A phenylalanine on one of the target's helices sits at the center of this binding site, with a second phenylalanine a turn away, leucines nearby and charged side chains around the rim. The target is a helix-turn-helix domain-containing protein from Staphylococcaceae, or possibly one domain of it, and its partner is a 72-residue minibinder. Every structure and every change in binding described here is predicted, not measured.

Target sequence: MKEIDETLIYVGKRLKDNREKLMYSQDEVSRRTNIPRIYISKIENGKLKEVKFKVLFKLCDFYRIKLSKILDEINL

Starting binder: DEEEEEEESANRKVWKKILNLIKDGKKAKRRGLPVSRAELVRKTRRILLKYGPPDEIPQVAEFVLDVVDSKQ

Predicted structure:
């Protein structure tokens, strides 16, 4: 149980890192992706269980990364 | 050691089952066992037909395959 939460927290942190490297605010990403800012905040704080995969894939496409690459960083 | 589980959303169940499917596939690969791509797609489809929206099946299946079959 807590292992899945740790995985989702790590994913959120890596997505936040990607946003910060582009120097985008959450509002800017929200405006460009049509993802409500509250969902971006939930994603970055590891609350992915409240967010569908489609939203995650859309955000990853925006950053031009693959969610699978982030998971490769975790020793599953 | 009793009910630590809160009410679990369908979306949380999908995440748990997909991550476990990935873990099982990567474990088999580390042990040098063959991993059937068709079986991974079938299991992903079953999870989403039961708990999640079926329109996510192609993208989630591709994601599962990418993670299990990673070459980098």
């Amino acid at each position: 149980m807590k292992e899945i939460d740790e995985t989702l927290i790590y994913v959120g942190k890596r997505l936040k890192d990607n946003r910060e490297k582009l120097m985008y605010s959450q509002d800017e990403v929200s405006r460009r992706t049509n993802i409500p800012r509250i969902y971006i905040s939930k994603i970055e704080n590891g609350k992915l269980k409240e967010v569908k995969f489609k939203v995650l894939f859309k955000l990853c496409d925006f950053y031009r990364i693959k969610l699978s690459k982030i998971l490769d960083e975790i020793n599953l | 050691d009793e009910e630590e589980e809160e009410e679990e959303s369908a979306n949380r169940k999908v995440w748990k089952k997909i991550l476990n499917l990935i873990k099982d596939g990567k474990k088999a690969k580390r042990r040098g066992l063959p991993v059937s791509r068709a079986e991974l797609v079938r299991k992903t489809r079953r999870i989403l037909l039961k708990y999640g929206p079926p329109d996510e099946i192609p993208q989630v299946a591709e994601f599962v395959l990418d993670v299990v079959d990673s070459k980098q």

The binder meets the target mainly through its first and third helices. Its Val14, Trp15 and Ile18, from the first, and Val60 and Phe63, from the third, gather around the target's Phe53. All substitutions are in the binder, and each design is built from and compared with the best design so far.

The design with asparagine 11 to glutamate, lysine 16 to arginine and aspartate 66 to glutamate is predicted to behave as an improved binder. Position 11 trades hydrogen bonds to the target's backbone for packing along Glu50, Val51 and Lys52, plus a salt bridge with that lysine. Binder Glu66, a methylene longer than aspartate, now forms a salt bridge with target Lys66 and a hydrogen bond with Ser68. Position 16 loosens its contact with target Ile4. Either new charge pair could explain the gain, and all three substitutions are carried forward.

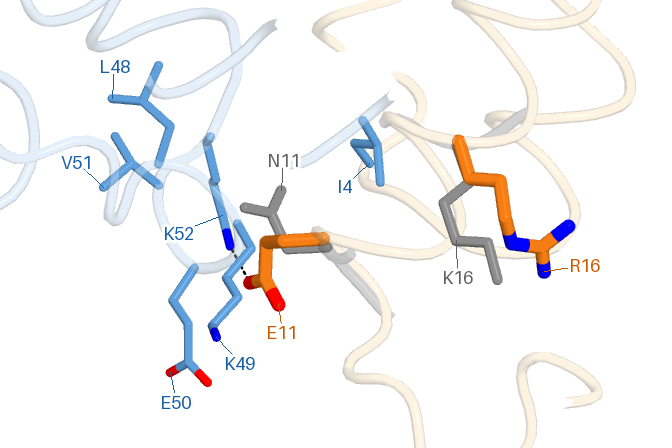
Asparagine 11 to glutamate and lysine 16 to arginine, with old side chains gray, new ones orange, and target residues, including Ile4, Glu50 and Lys52, blue. Each close-up shows one of several predicted models, with close polar atoms joined by dashes; the text counts only contacts that most of the models share.

The effect of isoleucine 18 to leucine on predicted binding is strongly detrimental. Both side chains rest against target Phe53, but farther along the binder, Glu11 loses its salt bridge with target Lys52 and Ser9 its hydrogen bond to the backbone of target Lys49. Leucine branches one carbon farther out than isoleucine, so it may fit the ring differently and nudge the first helix.

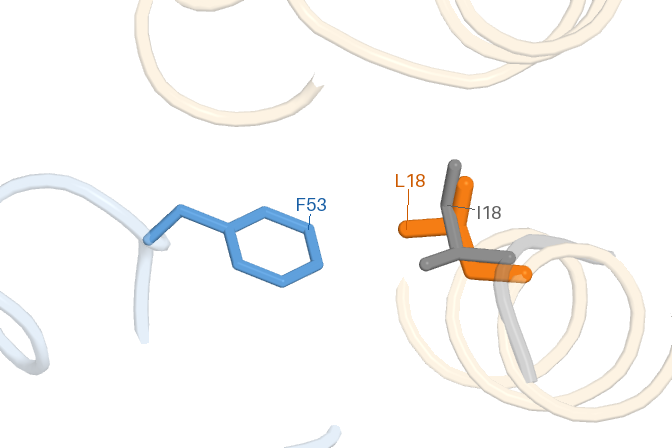
Isoleucine 18 to leucine beside target Phe53.

Given glutamate 3 to leucine, serine 9 to alanine and arginine 12 to lysine, predicted binding drops. Binder position 3 makes no lasting contact either way. Alanine lacks the hydroxyl that serine can offer the backbone of target Lys49, and that hydrogen bond disappears. Binder Lys12 keeps the positive charge but loses arginine's salt bridge with target Asp5 and its contact with Ile4, perhaps because lysine has less reach.

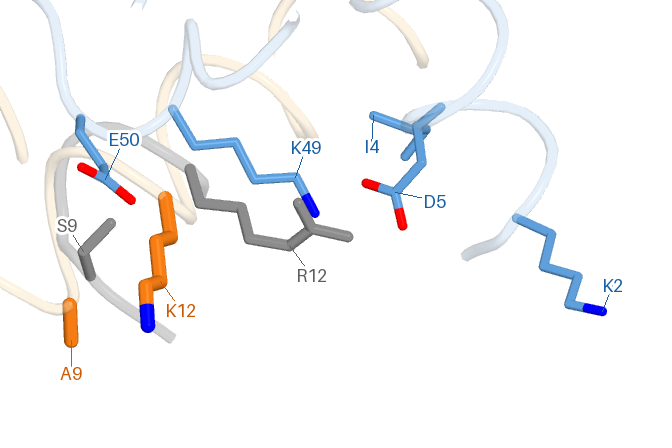
Arginine 12 to lysine and serine 9 to alanine near target Ile4, Asp5 and Lys49.

With arginine 12 to alanine, glutamate 56 to phenylalanine and glutamate 66 to tyrosine, predicted binding weakens sharply. The complex cannot be modelled reliably, so the new contacts are unknown. The old residues supply salt bridges to target Asp5 and Lys66 and a hydrogen bond to the backbone of Lys54. Removing charge pairs from both contacting helices may be too much at once.

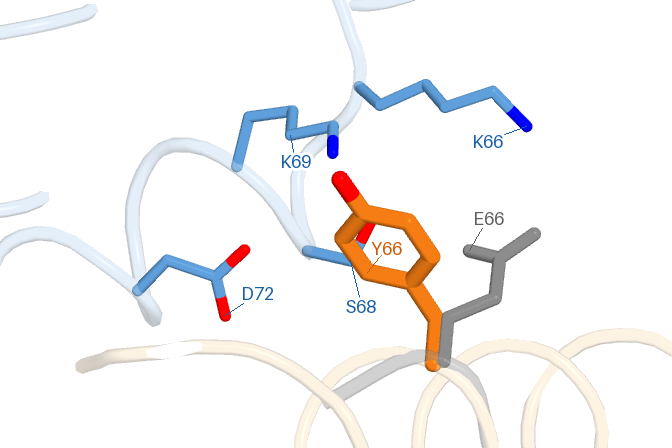
Glutamate 66 to tyrosine, laid onto the earlier design's pose, near target Lys66, Ser68 and Asp72.

The design carrying glutamate 11 to aspartate, tryptophan 15 to arginine and arginine 46 to glutamate is modelled as a badly compromised binder. Binder Asp11 still pairs with target Lys52 but sits close to the like charge of Glu50. Arginine at 15 brings a charge against the target's hydrophobic Leu8 and Phe53 and gives up tryptophan's contacts with Ile4, Leu56 and Leu67. Either mismatch could be costly, whereas position 46, on the binder's second helix, has no stable target contact.

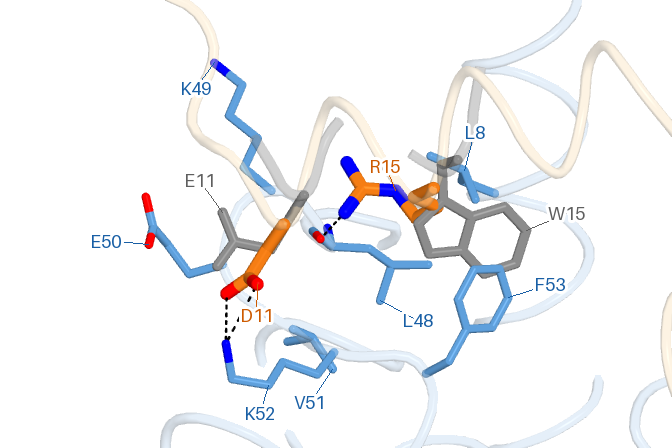
Tryptophan 15 to arginine and glutamate 11 to aspartate among target Leu8, Glu50, Lys52 and Phe53.

The computed effect of isoleucine 22 to leucine, glutamate 56 to arginine and serine 70 to proline is neutral. Binder Leu22 settles against target Leu76, which isoleucine only grazes. Against that, arginine at 56 puts a positive charge beside target Lys54, and proline at 70 loses the hydrogen bond to target Asp72. Gains and losses may cancel, or each may be small. None of these substitutions is kept.

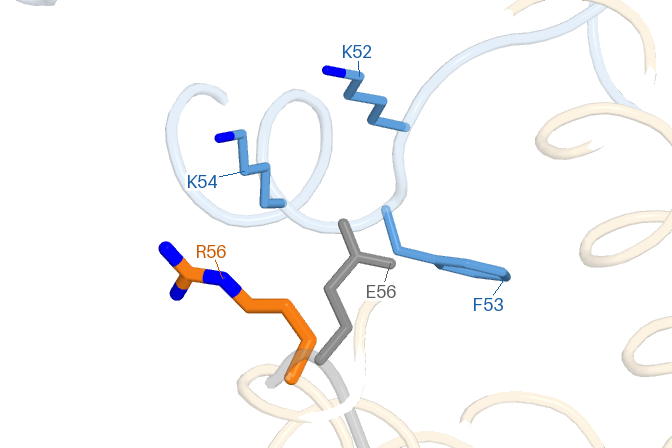
Glutamate 56 to arginine beside target Lys52, Phe53 and Lys54.

Given arginine 30 to aspartate, predicted binding stays level. The arginine, on the binder's first helix, donates a hydrogen bond to the backbone of the target's terminal Leu76, while aspartate finds no partner. Since even a charge reversal is tolerated, this peripheral bond seems to contribute little. The best design so far keeps its arginine.

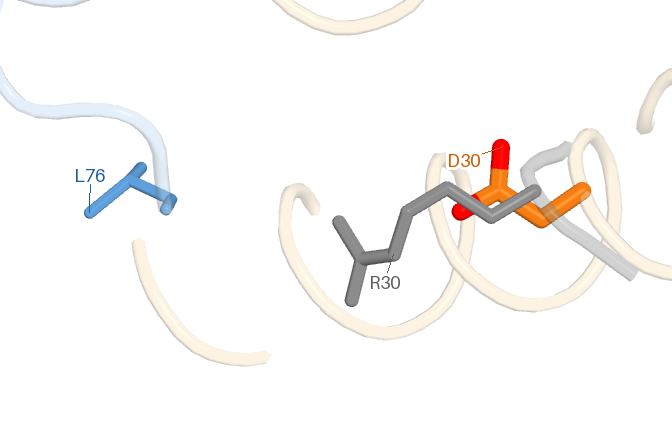
Arginine 30 to aspartate near target Leu76.

With glutamate 11 to leucine, arginine 30 to leucine and glutamate 66 to phenylalanine, binding is expected to weaken greatly. No dependable arrangement of the two proteins emerges. Position 30 has just tolerated losing its arginine, so suspicion falls on the glutamates, whose greasy replacements cannot pair with target Lys52 and Lys66.

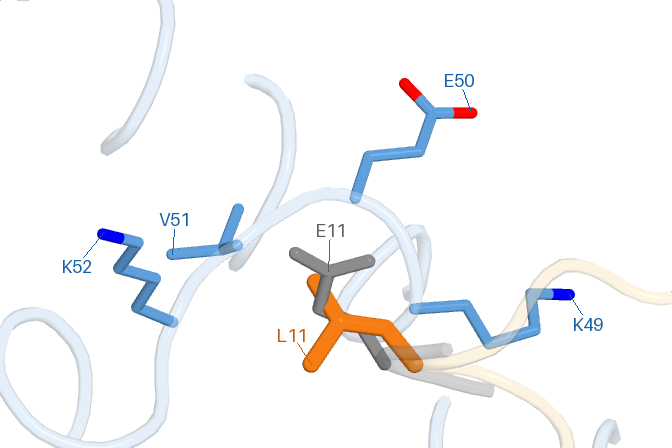
Glutamate 11 to leucine with target Lys49, Glu50, Val51 and Lys52.

The glutamine 59 to arginine design behaves as an improved binder in the prediction. On the third helix, arginine keeps glutamine's packing against target Phe57 and adds a salt bridge with Asp61. Its long aliphatic stem and charged tip appear well suited to a ring with an acid just beyond it. Binder Glu11 loses its salt bridge with target Lys52, yet the balance is favorable, and this becomes the best design so far.

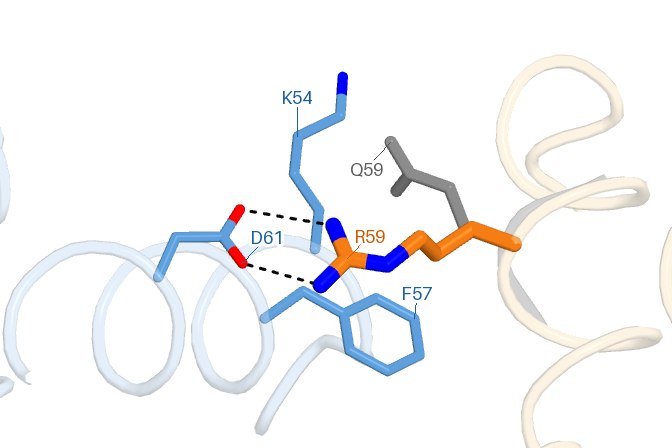
Glutamine 59 to arginine beside target Phe57 and Asp61.

The modelled effect of arginine 16 to leucine, arginine 59 to isoleucine and valine 60 to phenylalanine is severely detrimental. Leucine at 16 makes fuller contact with target Ile4, but isoleucine at 59 forfeits the bridge to target Asp61. Binder Phe60 touches target Phe53 and Phe57 just as valine does, with much more bulk to accommodate. Crowding there may compound the lost charge pair.

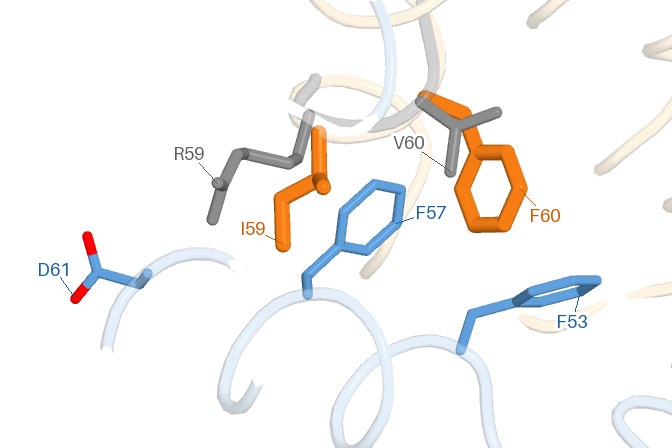
Valine 60 to phenylalanine and arginine 59 to isoleucine against target Phe53, Phe57 and Asp61.

Given leucine 19 to phenylalanine, glutamate 56 to lysine and valine 60 to isoleucine, computed binding falls. The ring at 19 keeps target Thr7 and reaches Glu3 and Leu76, but leaves Ile4. Lysine at 56 loses the hydrogen bond to the backbone of target Lys54, while isoleucine at 60 keeps valine's partners. The larger hydrophobic residues may fit less well, though the contacts single out no cause.

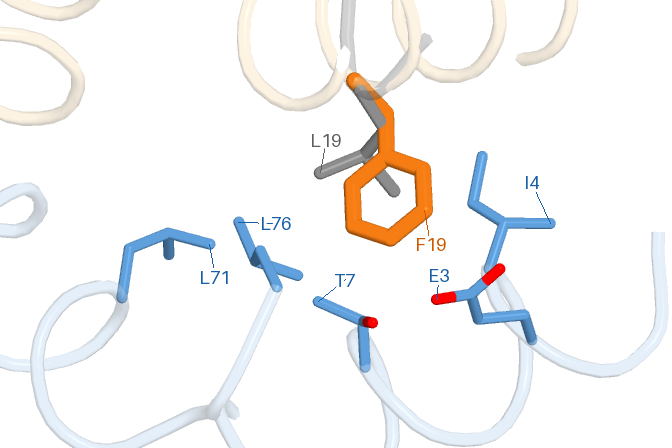
Leucine 19 to phenylalanine among target Glu3, Ile4, Thr7 and Leu76.

With glutamate 5 to aspartate, arginine 59 to glutamine and glutamate 66 to lysine, predicted binding weakens. Binder position 5 has no persistent contact before or after. Returning to glutamine at 59 undoes an earlier gain and removes the bridge to target Asp61. The new lysine faces the target's own Lys66, turning attraction into likely repulsion, and the hydrogen bond to target Ser68 goes too.

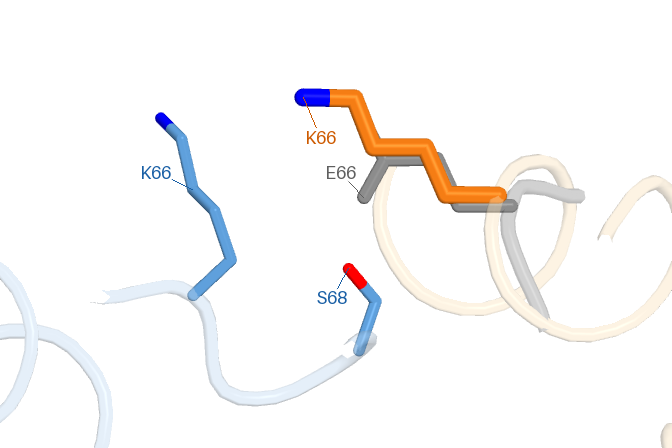
Glutamate 66 to lysine near target Lys66 and Ser68.

The design combining glutamate 11 to aspartate, tryptophan 15 to proline and phenylalanine 63 to valine is predicted to be a much poorer binder. It shifts on the target, and Asp11 retains only its packing against target Lys52. Proline at 15 touches only target Phe53 and, lacking a backbone amide hydrogen, probably strains the first helix. Valine at 63 is too short to span the patch that the ring covers, losing target Phe53, Leu67 and Leu71.

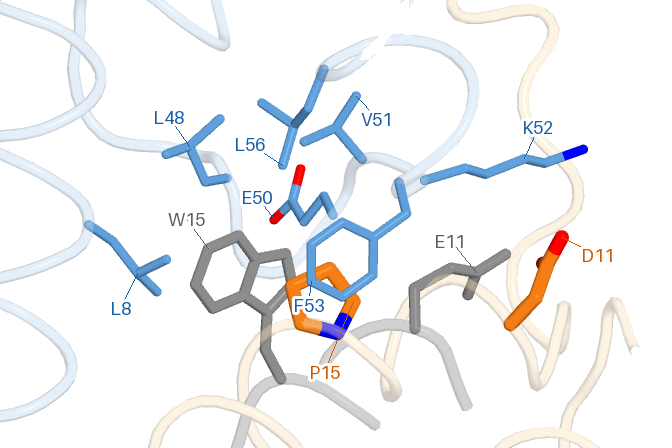
Tryptophan 15 to proline and glutamate 11 to aspartate near target Leu8, Lys52, Phe53 and Leu56.

The effect of valine 14 to histidine, tryptophan 15 to glycine and phenylalanine 63 to leucine on computed binding is strongly detrimental. Again the binder moves. Histidine at 14 still meets target Phe53, glycine at 15 only brushes it, and leucine at 63 keeps all of phenylalanine's partners. Having the same neighbors need not mean fitting them equally well, so the missing tryptophan cannot simply be blamed.

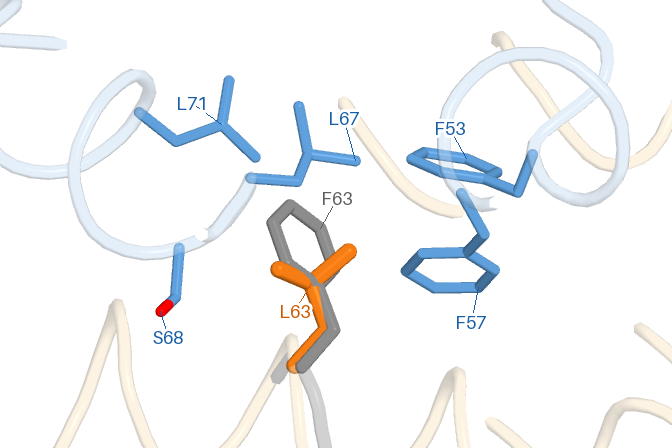
Phenylalanine 63 to leucine against target Phe53, Phe57, Leu67 and Leu71.

Given lysine 26 to tyrosine, arginine 30 to alanine and glutamate 56 to arginine, expected binding drops. Tyrosine at 26 leans on target Leu76, alanine at 30 loses the hydrogen bond to that residue's backbone, and arginine at 56 again approaches the like charge of target Lys54. Both apparent drawbacks also occur in neutral designs, so the cost may lie in the tyrosine or in the combination.

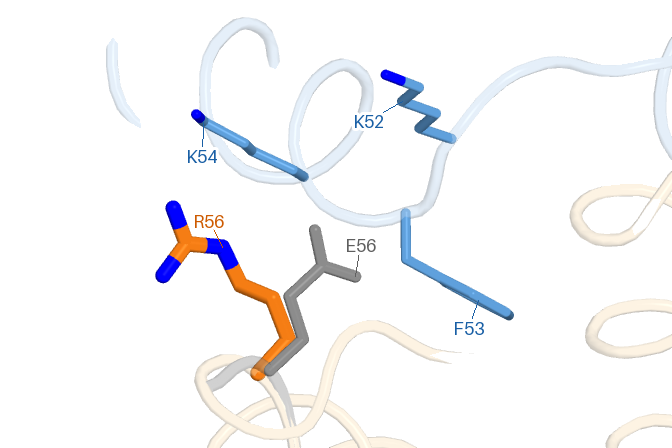
Glutamate 56 to arginine with target Lys52, Phe53 and Lys54.

With glutamate 11 to tryptophan, valine 60 to aspartate and serine 70 to threonine, modelled binding weakens markedly. Tryptophan at 11 keeps only target Glu50, and threonine at 70 touches target Asp72 without serine's hydrogen bond. Aspartate at 60 loses target Phe53 and Phe57, and the binder's neighboring Arg59 also comes off Phe57. A carboxylate is expensive to bury against aromatic rings, making it a plausible main cause.

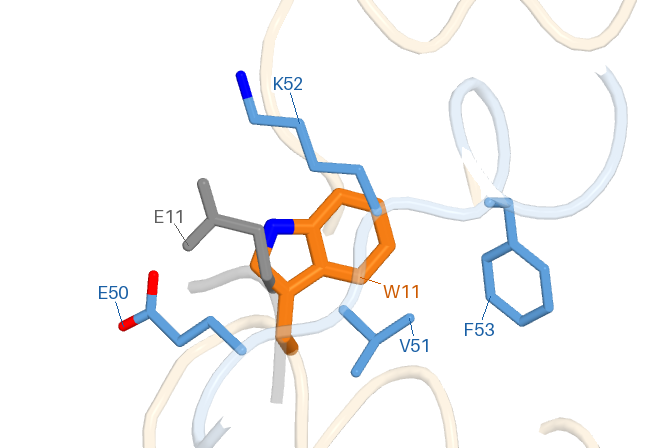
Glutamate 11 to tryptophan beside target Glu50, Val51 and Lys52.

The glycine 52 to glutamate design is predicted to behave as a compromised binder. This loop position gains a hydrogen bond to the backbone of target Phe53, while binder Ser9 loses contact with target Glu50. Those changes hardly explain the result. Glycine may allow a loop conformation that glutamate adopts less easily.

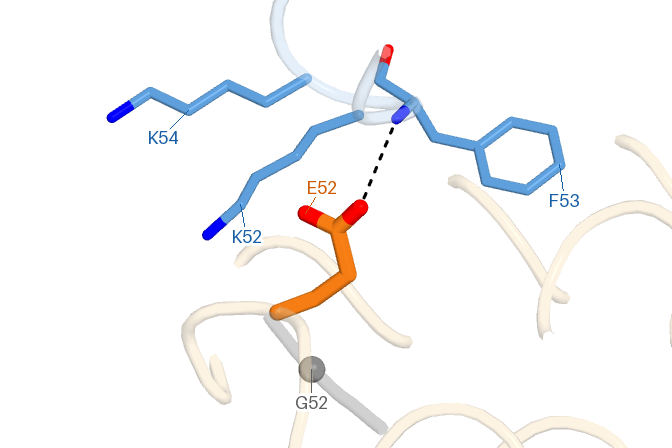
Glycine 52 to glutamate near target Lys52, Phe53 and Lys54, with the old binder laid onto the new pose.

The predicted effect of glutamate 4 to aspartate, tryptophan 15 to glycine and glutamate 56 to isoleucine is favorable. Binder position 4 has no stable contact either way. Glycine at 15 gives up tryptophan's broad packing and merely grazes target Ile4 and Phe53. Isoleucine at 56 loses the backbone hydrogen bond but stays against target Lys54, whose aliphatic stem may suit it. The contacts do not explain the gain, and no single substitution can claim it, but the tryptophan is evidently dispensable in this setting. All three are kept.

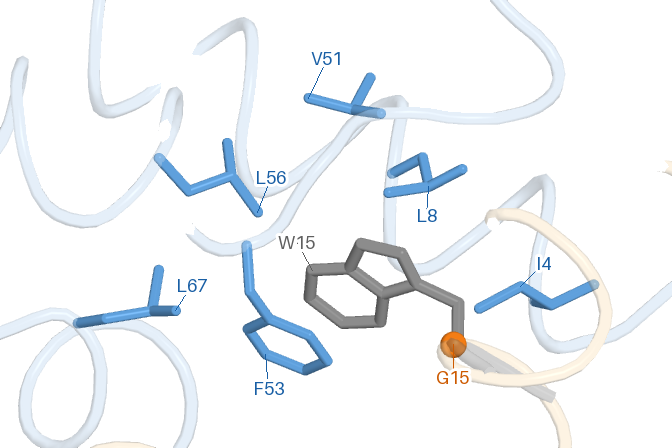
Tryptophan 15 to glycine among target Ile4, Leu8, Phe53 and Leu56.

That design is the best overall, with a confidently modelled interface and far better predicted binding than the start. It differs from the starting binder by Asp4, Glu11, Gly15, Arg16, Ile56, Arg59 and Glu66.

Final binder: DEEDEEEESAERKVGRKILNLIKDGKKAKRRGLPVSRAELVRKTRRILLKYGPPDIIPRVAEFVLEVVDSKQ

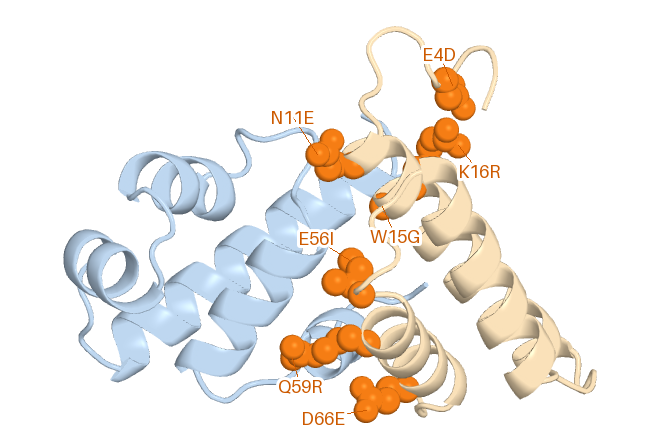
The whole final complex, with the target pale blue, the binder pale orange and side chains that differ from the start as orange spheres.

The predictions favor a closely fitted hydrophobic center, with binder Val14, Ile18, Val60 and Phe63 around target Phe53, the latter two also covering Phe57, and binder Leu19 against target Ile4 and Thr7. Shape seems to matter more than bulk: position 18 wants isoleucine over leucine, while position 15 can do without a side chain.

Around that center, they favor long side chains of complementary charge. The clearest case is binder Arg59 with target Asp61. Designs with several substitutions also support binder Glu66 with target Lys66 and Ser68, binder Arg12 with target Asp5, and binder Glu11 beside target Lys52. The predictions argue for keeping glycine at binder position 52, and against charge or extra bulk at 60, a small residue at 63, proline within the first helix, and hydrophobic or like-charged replacements for the salt bridges at the rim.